Substitutions in a minibinder for Beta-Ig-H3/fasciclin

The target, Beta-Ig-H3/fasciclin: MPDLLDTAINAGCFTTLVDAINAASMAQALKTEGPFTVFAPTDEAFSKLPSGTVETLLENIPDLIAILRYHIIPDQIILAADIPQNQSLETSEGSSVKIQVSDDSIHINEAKVINTDVKADNGVIHVIDSVIIPQSMGKLLALN

The starting binder: DEDLEKLLEAILKFLDVLEKVGKGSFQGDEFEVHKERVKEYAKSGDADKLLRYAESLLNLYAGEPRFKKHKEEYKEPAEELRKLIEELKKRQ

Folding the sequences together gives this model.
């Protein structure tokens, strides 16, 4: 079974995410460490960000790392059935995401989970339809 | 520029302390990326990018779980860097 990084590469819809992981020097961690639960935004999810946002993040690697780590829950594999309803999960970034579960949908903050339980050797991927941003970064990126 | 050199020196000091605190993890490559970027911005004279990078480094590592229990070990260099950032932002 491929690791988290190769799983994302093989899916073909995470090219921006993979480029960001490589620029942040996080590739080896996602290949060899874990277990991780990853909320992976698609390329379409990244396209919803204001024009130039990804380019700005690539010029400031600590912000890029913070955002990437905000998509990762460390030291555990949380399958969709185990996602806690109306609770917060602490991310590798250090702040939390808010989980909202209903009969028809799972939301991580404002992002909708569109595919669940994509298993990898060292973790699990849940695909999300928008990039989630830690609150500390919202003002720096002029989002919301 | 004397301000850029002071800022670079403060950043590198902060990174060196963090690297020692986090040894034994994947972080080695992470800190080399940071050091290369801050040296590059200092060399090019890009004060705005260097200031923004320094501020983002403080924000990134203040909340990072691996470093929360080691706060006292990096507290002094982090505070020195924060004060210098505030001083330089007032001059811009």
């Amino acid at each position: 079974m491929p690791d988290l990084l190769d799983t994302a590469i093989n899916a073909g819809c995470f090219t921006t995410l993979v480029d960001a992981i490589n620029a942040a020097s996080m590739a080896q961690a996602l290949k060899t460490e874990g277990p991780f639960t990853v909320f992976a935004p698609t390329d379409e999810a990244f396209s919803k960000l204001p024009s130039g946002t990804v380019e700005t993040l690539l010029e400031n690697i600590p912000d890029l790392i913070a955002i990437l780590r905000y998509h990762i829950i460390p030291d555990q594999i949380i399958l969709a059935a185990d996602i806690p309803q109306n609770q917060s999960l602490e991310t590798s970034e250090g702040s939390s995401v808010k989980i909202q579960v209903s009969d028809d949908s799972i939301h991580i903050n404002e992002a909708k989970v569109i595919n669940t339980d994509v298993k990898a050797d060292n973790g699990v991927i849940h695909v999300i339809d928008s990039v989630i941003i830690p609150q500390s970064m919202g003002k720096l990126l002029a989002l919301n | 520029d004397e301000d850029l050199e002071k800022l670079l020196e403060a950043i590198l000091k902060f990174l060196d302390v963090l690297e020692k605190v986090g040894k034994g993890s994947f972080q080695g490559d992470e800190f080399e990326v940071h050091k290369e970027r801050v040296k590059e911005y200092a060399k090019s004279g890009d004060a705005d990018k260097l200031l923004r990078y320094a501020e983002s480094l403080l924000n990134l590592y203040a909340g990072e779980p691996r470093f929360k229990k080691h706060k006292e070990e990096y507290k002094e260099p982090a505070e020195e860097l924060r004060k210098l950032i505030e001083e330089l932002k007032k001059r811009q």

All structures and effects on binding here are computed predictions, not measurements.

Trial 1. How would lysine in place of the binder's Tyr61 change the interaction with the target? Prediction: It would weaken it greatly. Tyr61, in helix 3, only grazes target Arg69, yet the variant has no reliably modelled binding position. Charge repulsion or lost support within the binder could be responsible. The starting design remains the template, the best so far.

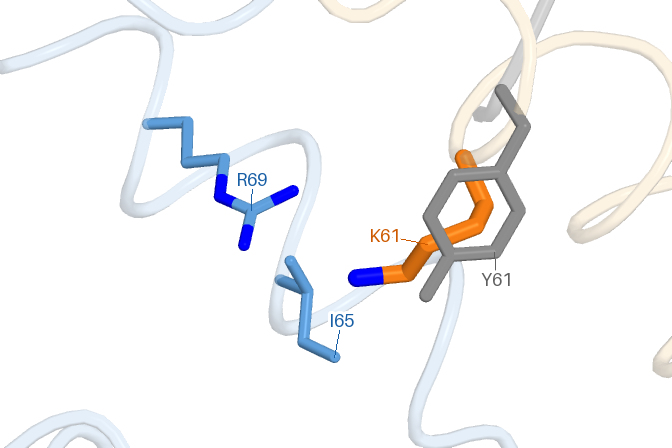
Lysine (orange) in place of Tyr61 (gray), overlaid on the template's pose, with target Ile65 and Arg69 (blue). In every panel, a dashed line is a polar contact in that particular model; a bond that most other predictions lack is treated as absent in the text.

Trial 2. What are phenylalanine in place of binder Gln27 and isoleucine in place of Leu51 likely to do to binding? Prediction: Likely enhance it. Loop residue Gln27 has no lasting target contact, whereas Phe27 lies against target Arg69, and binder Phe26 gains target Glu33. Position 51 stays off the interface, so ring-against-arginine packing is a plausible cause, though it is not isolated. Both substitutions enter the template.

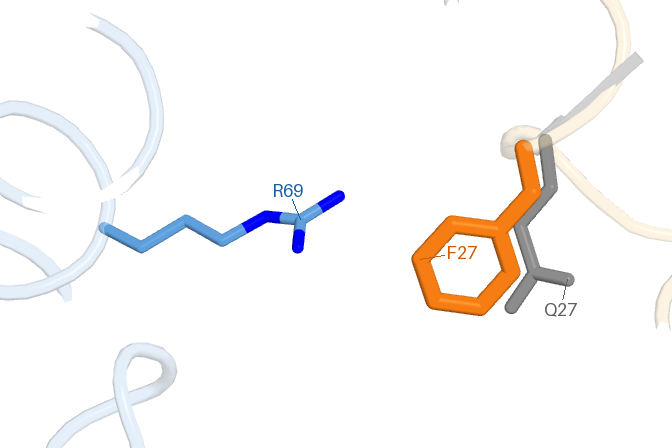
Phenylalanine in place of Gln27, with target Arg69.

Trial 3. Should I prioritize proline in place of binder Ala62 when choosing which binders to make? Prediction: No particular reason; binding is about the same. Neither residue makes a stable target contact from this spot late in helix 3. The template keeps alanine.

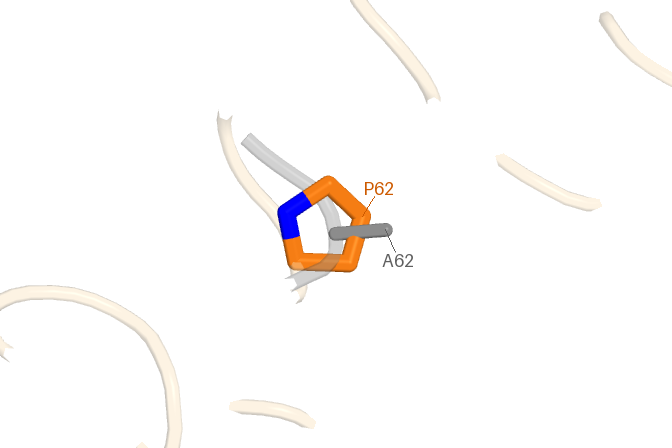
Proline in place of Ala62, with no target residue near enough to draw.

Trial 4. Is the variant with valine in place of binder Tyr53 likely to gain or lose affinity? Prediction: Likely to lose a great deal. From helix 3, tyrosine covers target Asn60, Ile61 and Pro62. Valine only brushes Asn60 and Pro62, and binder Val33 loses target Ile61. Valine seems too short for this surface, and Tyr53 stays.

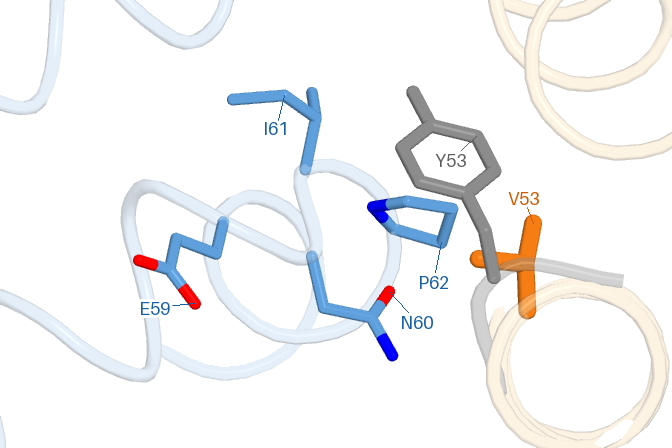
Valine in place of Tyr53, with target Glu59, Asn60, Ile61 and Pro62.

Trial 5. What consequence does tyrosine in place of binder Leu60 have for binding? Prediction: Binding becomes weaker. Leucine, in helix 3, nestles against target Pro62, Ile65 and Ala66. Tyrosine adds a hydrogen bond to target Arg69 but gives up Pro62, and binder Arg52 loses its salt bridge to target Asp63. Leucine probably fits this nonpolar patch better, and is retained.

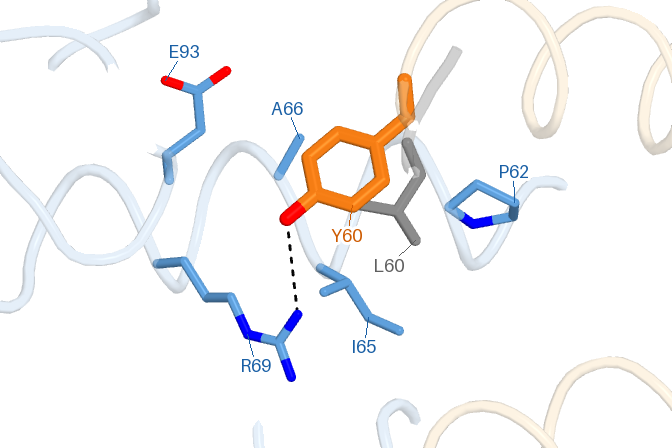
Tyrosine in place of Leu60, with target Pro62, Ile65, Ala66 and Arg69.

Trial 6. How would glutamine in place of binder Arg37 change the interaction? Prediction: It would strengthen it. Both residues hydrogen-bond from helix 2 to the backbone of target Leu58. Glutamine drops arginine's contact with target Ile61, while binder Pro65 meets target Gly94. These contacts do not clearly explain the gain. Gln37 joins the template.

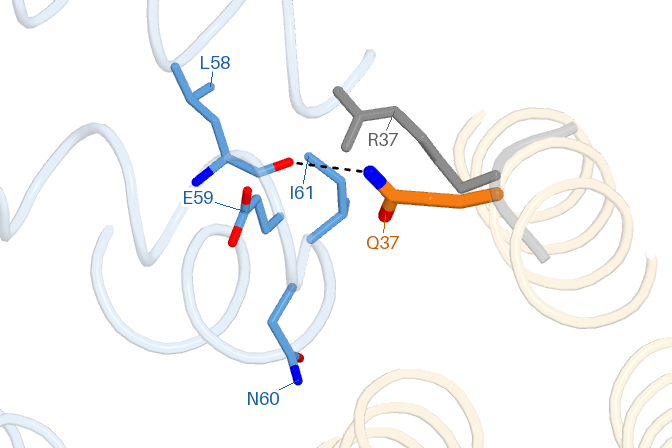
Glutamine in place of Arg37, with target Leu58 through Ile61.

Trial 7. What is lysine in place of binder Glu30 likely to do to binding? Prediction: Likely diminish it. Glutamate, in helix 2, rests on target Ile65 and forms a salt bridge with target Arg69. Lysine keeps neither contact, presumably because its positive charge is unwelcome beside the arginine. Glu30 stays.

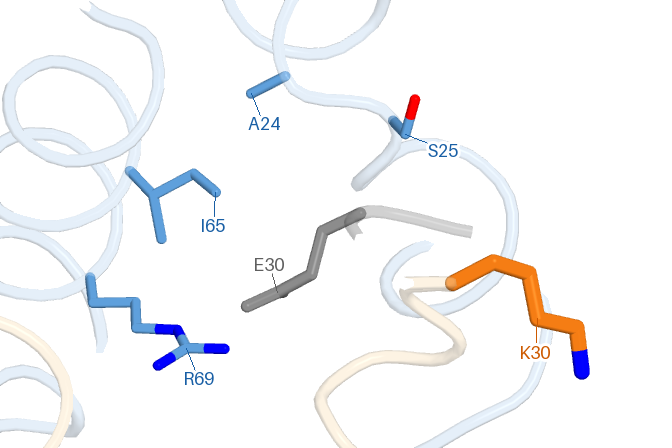
Lysine in place of Glu30, with target Ala24, Ser25, Ile65 and Arg69.

Trial 8. Should I prioritize a binder with tyrosine in place of both Ser25 and Ser56, histidine in place of Asp29 and serine in place of Pro65? Prediction: No; binding falls sharply, and the variant cannot be placed on the target with confidence. Ser56, in helix 3, touches target Pro62 and hydrogen-bonds to target Asn60 and Asp63, so a bulky ring may not fit there. The three loop substitutions could also contribute. None is kept.

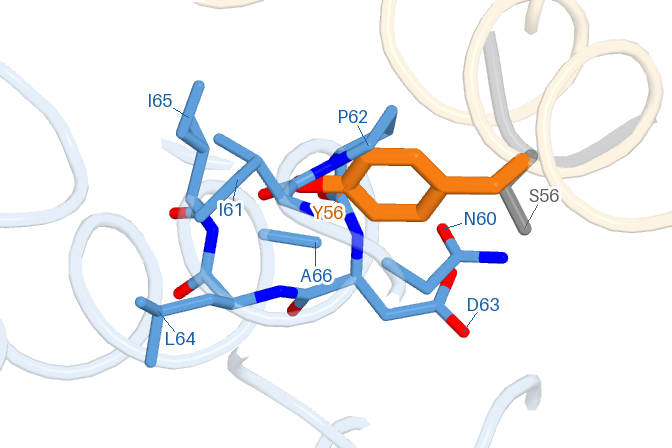
Tyrosine in place of Ser56, overlaid on the template's pose, with target Asn60 through Ala66.

Trial 9. Is a binder with tryptophan in place of Tyr53, methionine in place of Leu60, glutamine in place of Glu64 and arginine in place of Pro65 likely to gain or lose affinity? Prediction: Likely to lose it. Position 53 gives up target Asn60, position 60 target Ala66 and position 65 target Gly94, while position 64 stays marginal. Binder His34 and Leu57 also leave target Pro62. Looser packing may explain the loss, but no single substitution can be blamed. The template stands.

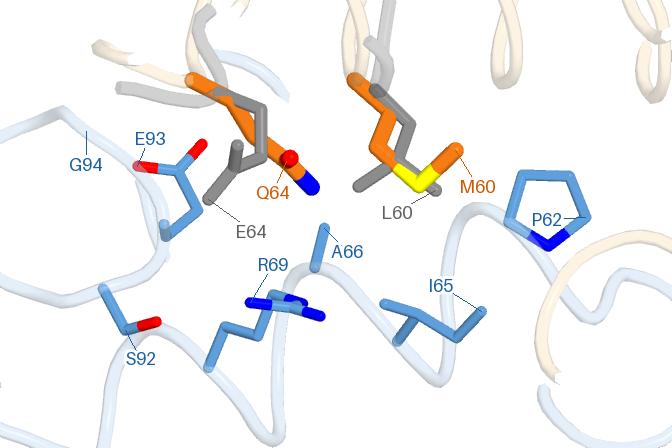
Methionine in place of Leu60 and glutamine in place of Glu64, with target Pro62, Ile65, Ala66, Arg69 and Glu93.

Trial 10. What consequence do leucine in place of binder Val33 and histidine in place of Gly63 have for binding? Prediction: Essentially none. In helix 2, leucine keeps valine's contact with target Ile61 and adds target Ala24. His63, like glycine, only skims the target around Glu93 and Gly94. The extra contact brings no evident benefit, and the template is unchanged.

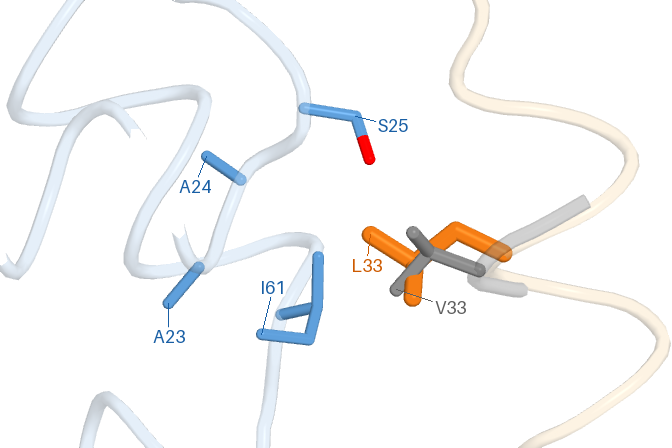
Leucine in place of Val33, with target Ala23, Ala24, Ser25 and Ile61.

Trial 11. How would arginine in place of binder Ser25, asparagine in place of Phe26 and alanine in place of both Phe27 and Pro65 change the interaction? Prediction: It likely wouldn't change it. Loop positions 26, 27 and 65 let go of target Phe36, Arg69 and Gly94, respectively. New salt bridges, from Arg25 to target Glu33 and from binder Glu64 to target Arg69, may compensate. Nothing is carried forward.

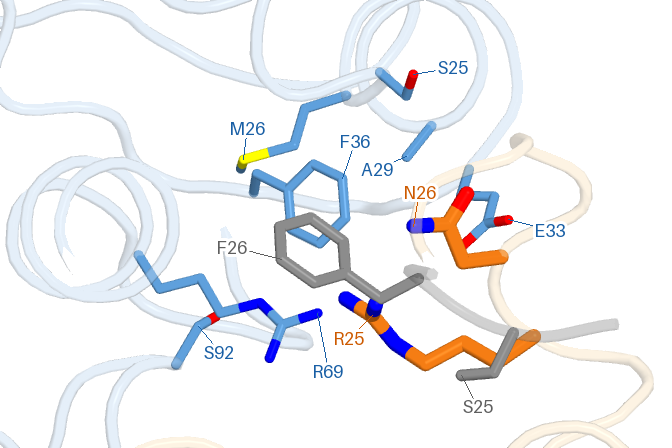
Asparagine in place of Phe26 and arginine in place of Ser25, with target Met26, Ala29, Glu33, Phe36 and Arg69.

Trial 12. What are alanine in place of binder Val33, glutamate in place of Arg52, isoleucine in place of Leu57 and valine in place of Pro65 likely to do to binding? Prediction: Likely diminish it greatly, with no dependable model of the complex. In the template, these residues meet target Ile61, Asp63, Pro62 and Gly94, respectively. Glu52 would turn a salt bridge into a pairing of like charges, though altered packing may matter too. All four are dropped.

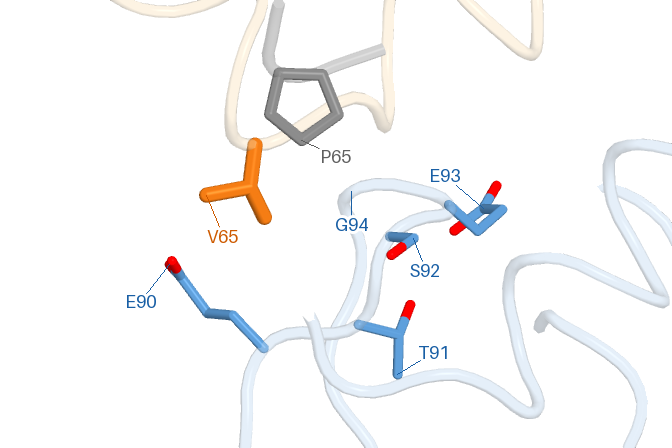
Valine in place of Pro65, with target Glu90 through Gly94.

Trial 13. Should I prioritize isoleucine in place of binder Gln37? Prediction: No; binding falls steeply. Isoleucine leans on target Ile61, but its side chain cannot hydrogen-bond to the backbone of target Leu58, as both glutamine and arginine do. That bond may steady its surroundings, since binder Val33, Lys49 and Tyr53 each lose a contact too. Gln37 stays.

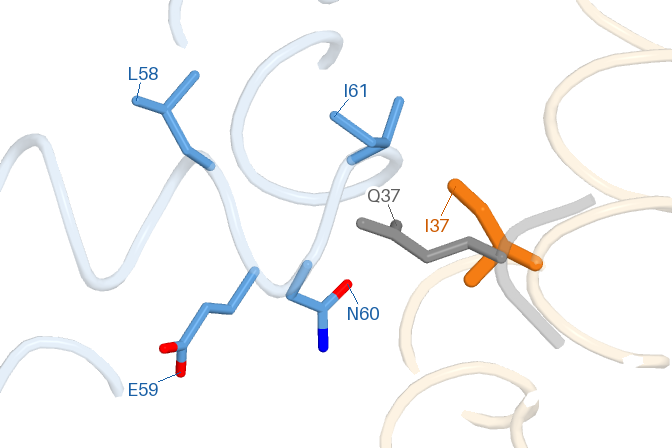
Isoleucine in place of Gln37, with target Leu58 through Ile61.

Trial 14. Is a binder with tryptophan in place of Phe26, leucine in place of Val33, histidine in place of Gly63 and arginine in place of Lys68 likely to gain or lose affinity? Prediction: Likely to gain it. Where Phe26 meets only target Phe36, the larger Trp26 also spans target Met26, Ala29, Arg69 and Ser92. In the other loop, Arg68 trades lysine's faint touch on target Gly94 for a salt bridge to target Glu90. Leu33 adds target Ala24, and His63 settles against target Glu93. That pair is neutral in trial 10, which points to Trp26, Arg68 or the combination. All four enter the template.

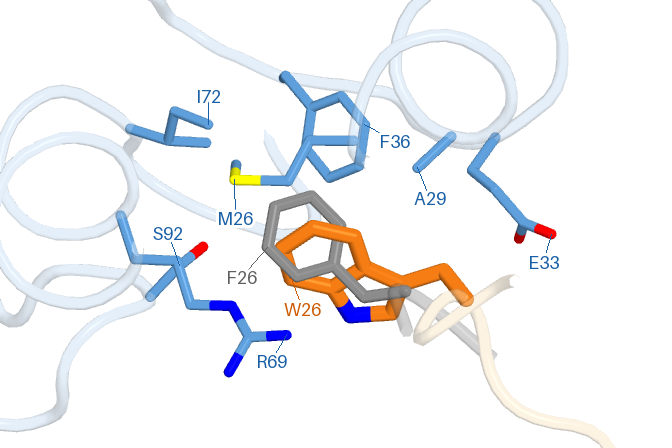
Tryptophan in place of Phe26, with target Met26, Ala29, Phe36, Arg69 and Ser92.

Trial 15. What consequence do histidine in place of binder Phe27 and asparagine in place of Glu64 have for binding? Prediction: Little or none. His27 only grazes target Arg69, where phenylalanine sits closely. Position 64, previously in light contact, gains a backbone-to-backbone hydrogen bond with target Glu93. The effects may cancel, and neither substitution is kept.

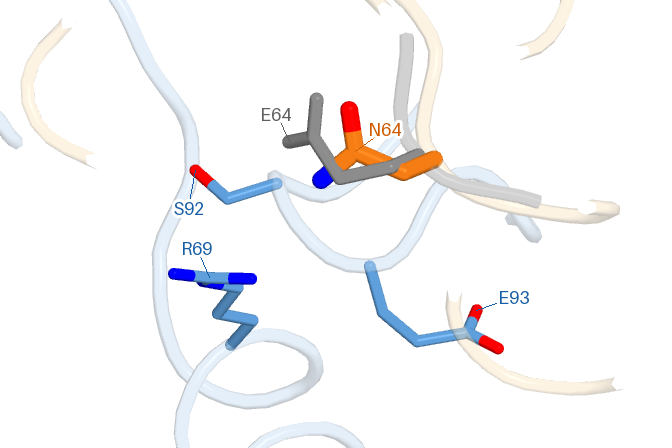
Asparagine in place of Glu64, with target Arg69, Ser92 and Glu93.

Trial 16. How would isoleucine in place of binder Glu30 change the interaction? Prediction: It would weaken it. Isoleucine preserves the contact with target Ile65 but not the salt bridge to target Arg69. Together with the lysine result, this suggests that the negative charge matters. Glu30 stays.

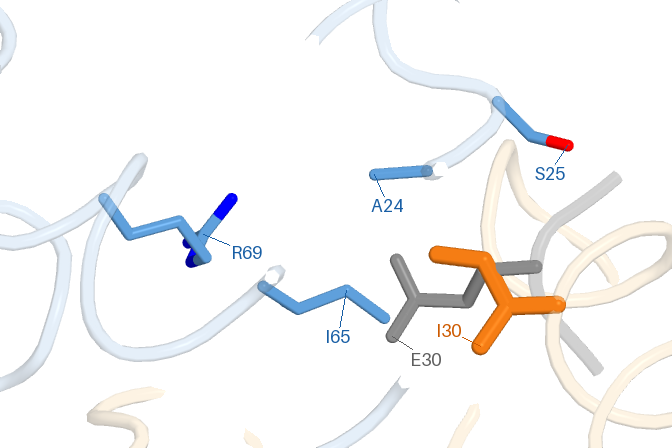
Isoleucine in place of Glu30, with target Ala24, Ser25, Ile65 and Arg69.

The best design comes from trial 14 and is predicted to bind far better than the start: DEDLEKLLEAILKFLDVLEKVGKGSWFGDEFELHKEQVKEYAKSGDADKLIRYAESLLNLYAHEPRFRKHKEEYKEPAEELRKLIEELKKRQ

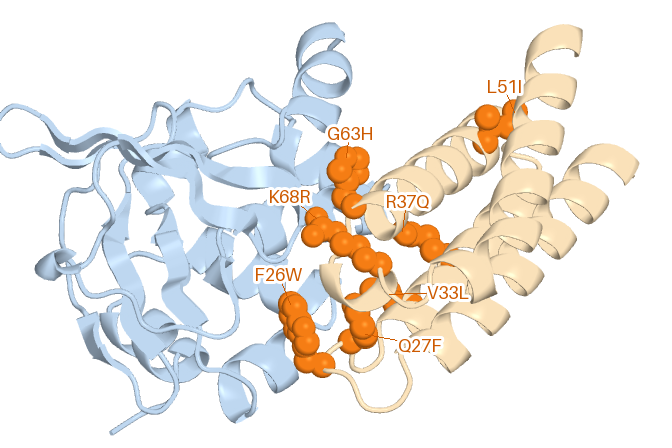
The final complex, with the target pale blue, the binder pale orange and side chains that differ from the start as orange spheres.

The predictions favor a binder that fits closely around the target stretch from Leu58 to Arg69. On binder helix 3, that means aromatic Tyr53, small polar Ser56 and aliphatic Leu57 and Leu60 around target Pro62, with positive Lys49 and Arg52 facing target Glu59 and Asp63. Of these, only positions 53 and 60 are tested alone. On helix 2, they favor a negative charge at position 30 and a hydrogen-bond donor at 37, with glutamine ahead of arginine.

In the binder's loops, Trp26, Phe27 and Arg68 belong to favorable combinations, although a variant with new salt bridges and no rings at 26 and 27 matches its template. The predictions disfavor lysine or isoleucine at 30, isoleucine at 37, valine at 53, tyrosine at 60 and lysine at 61, even though Tyr61 hardly meets the target.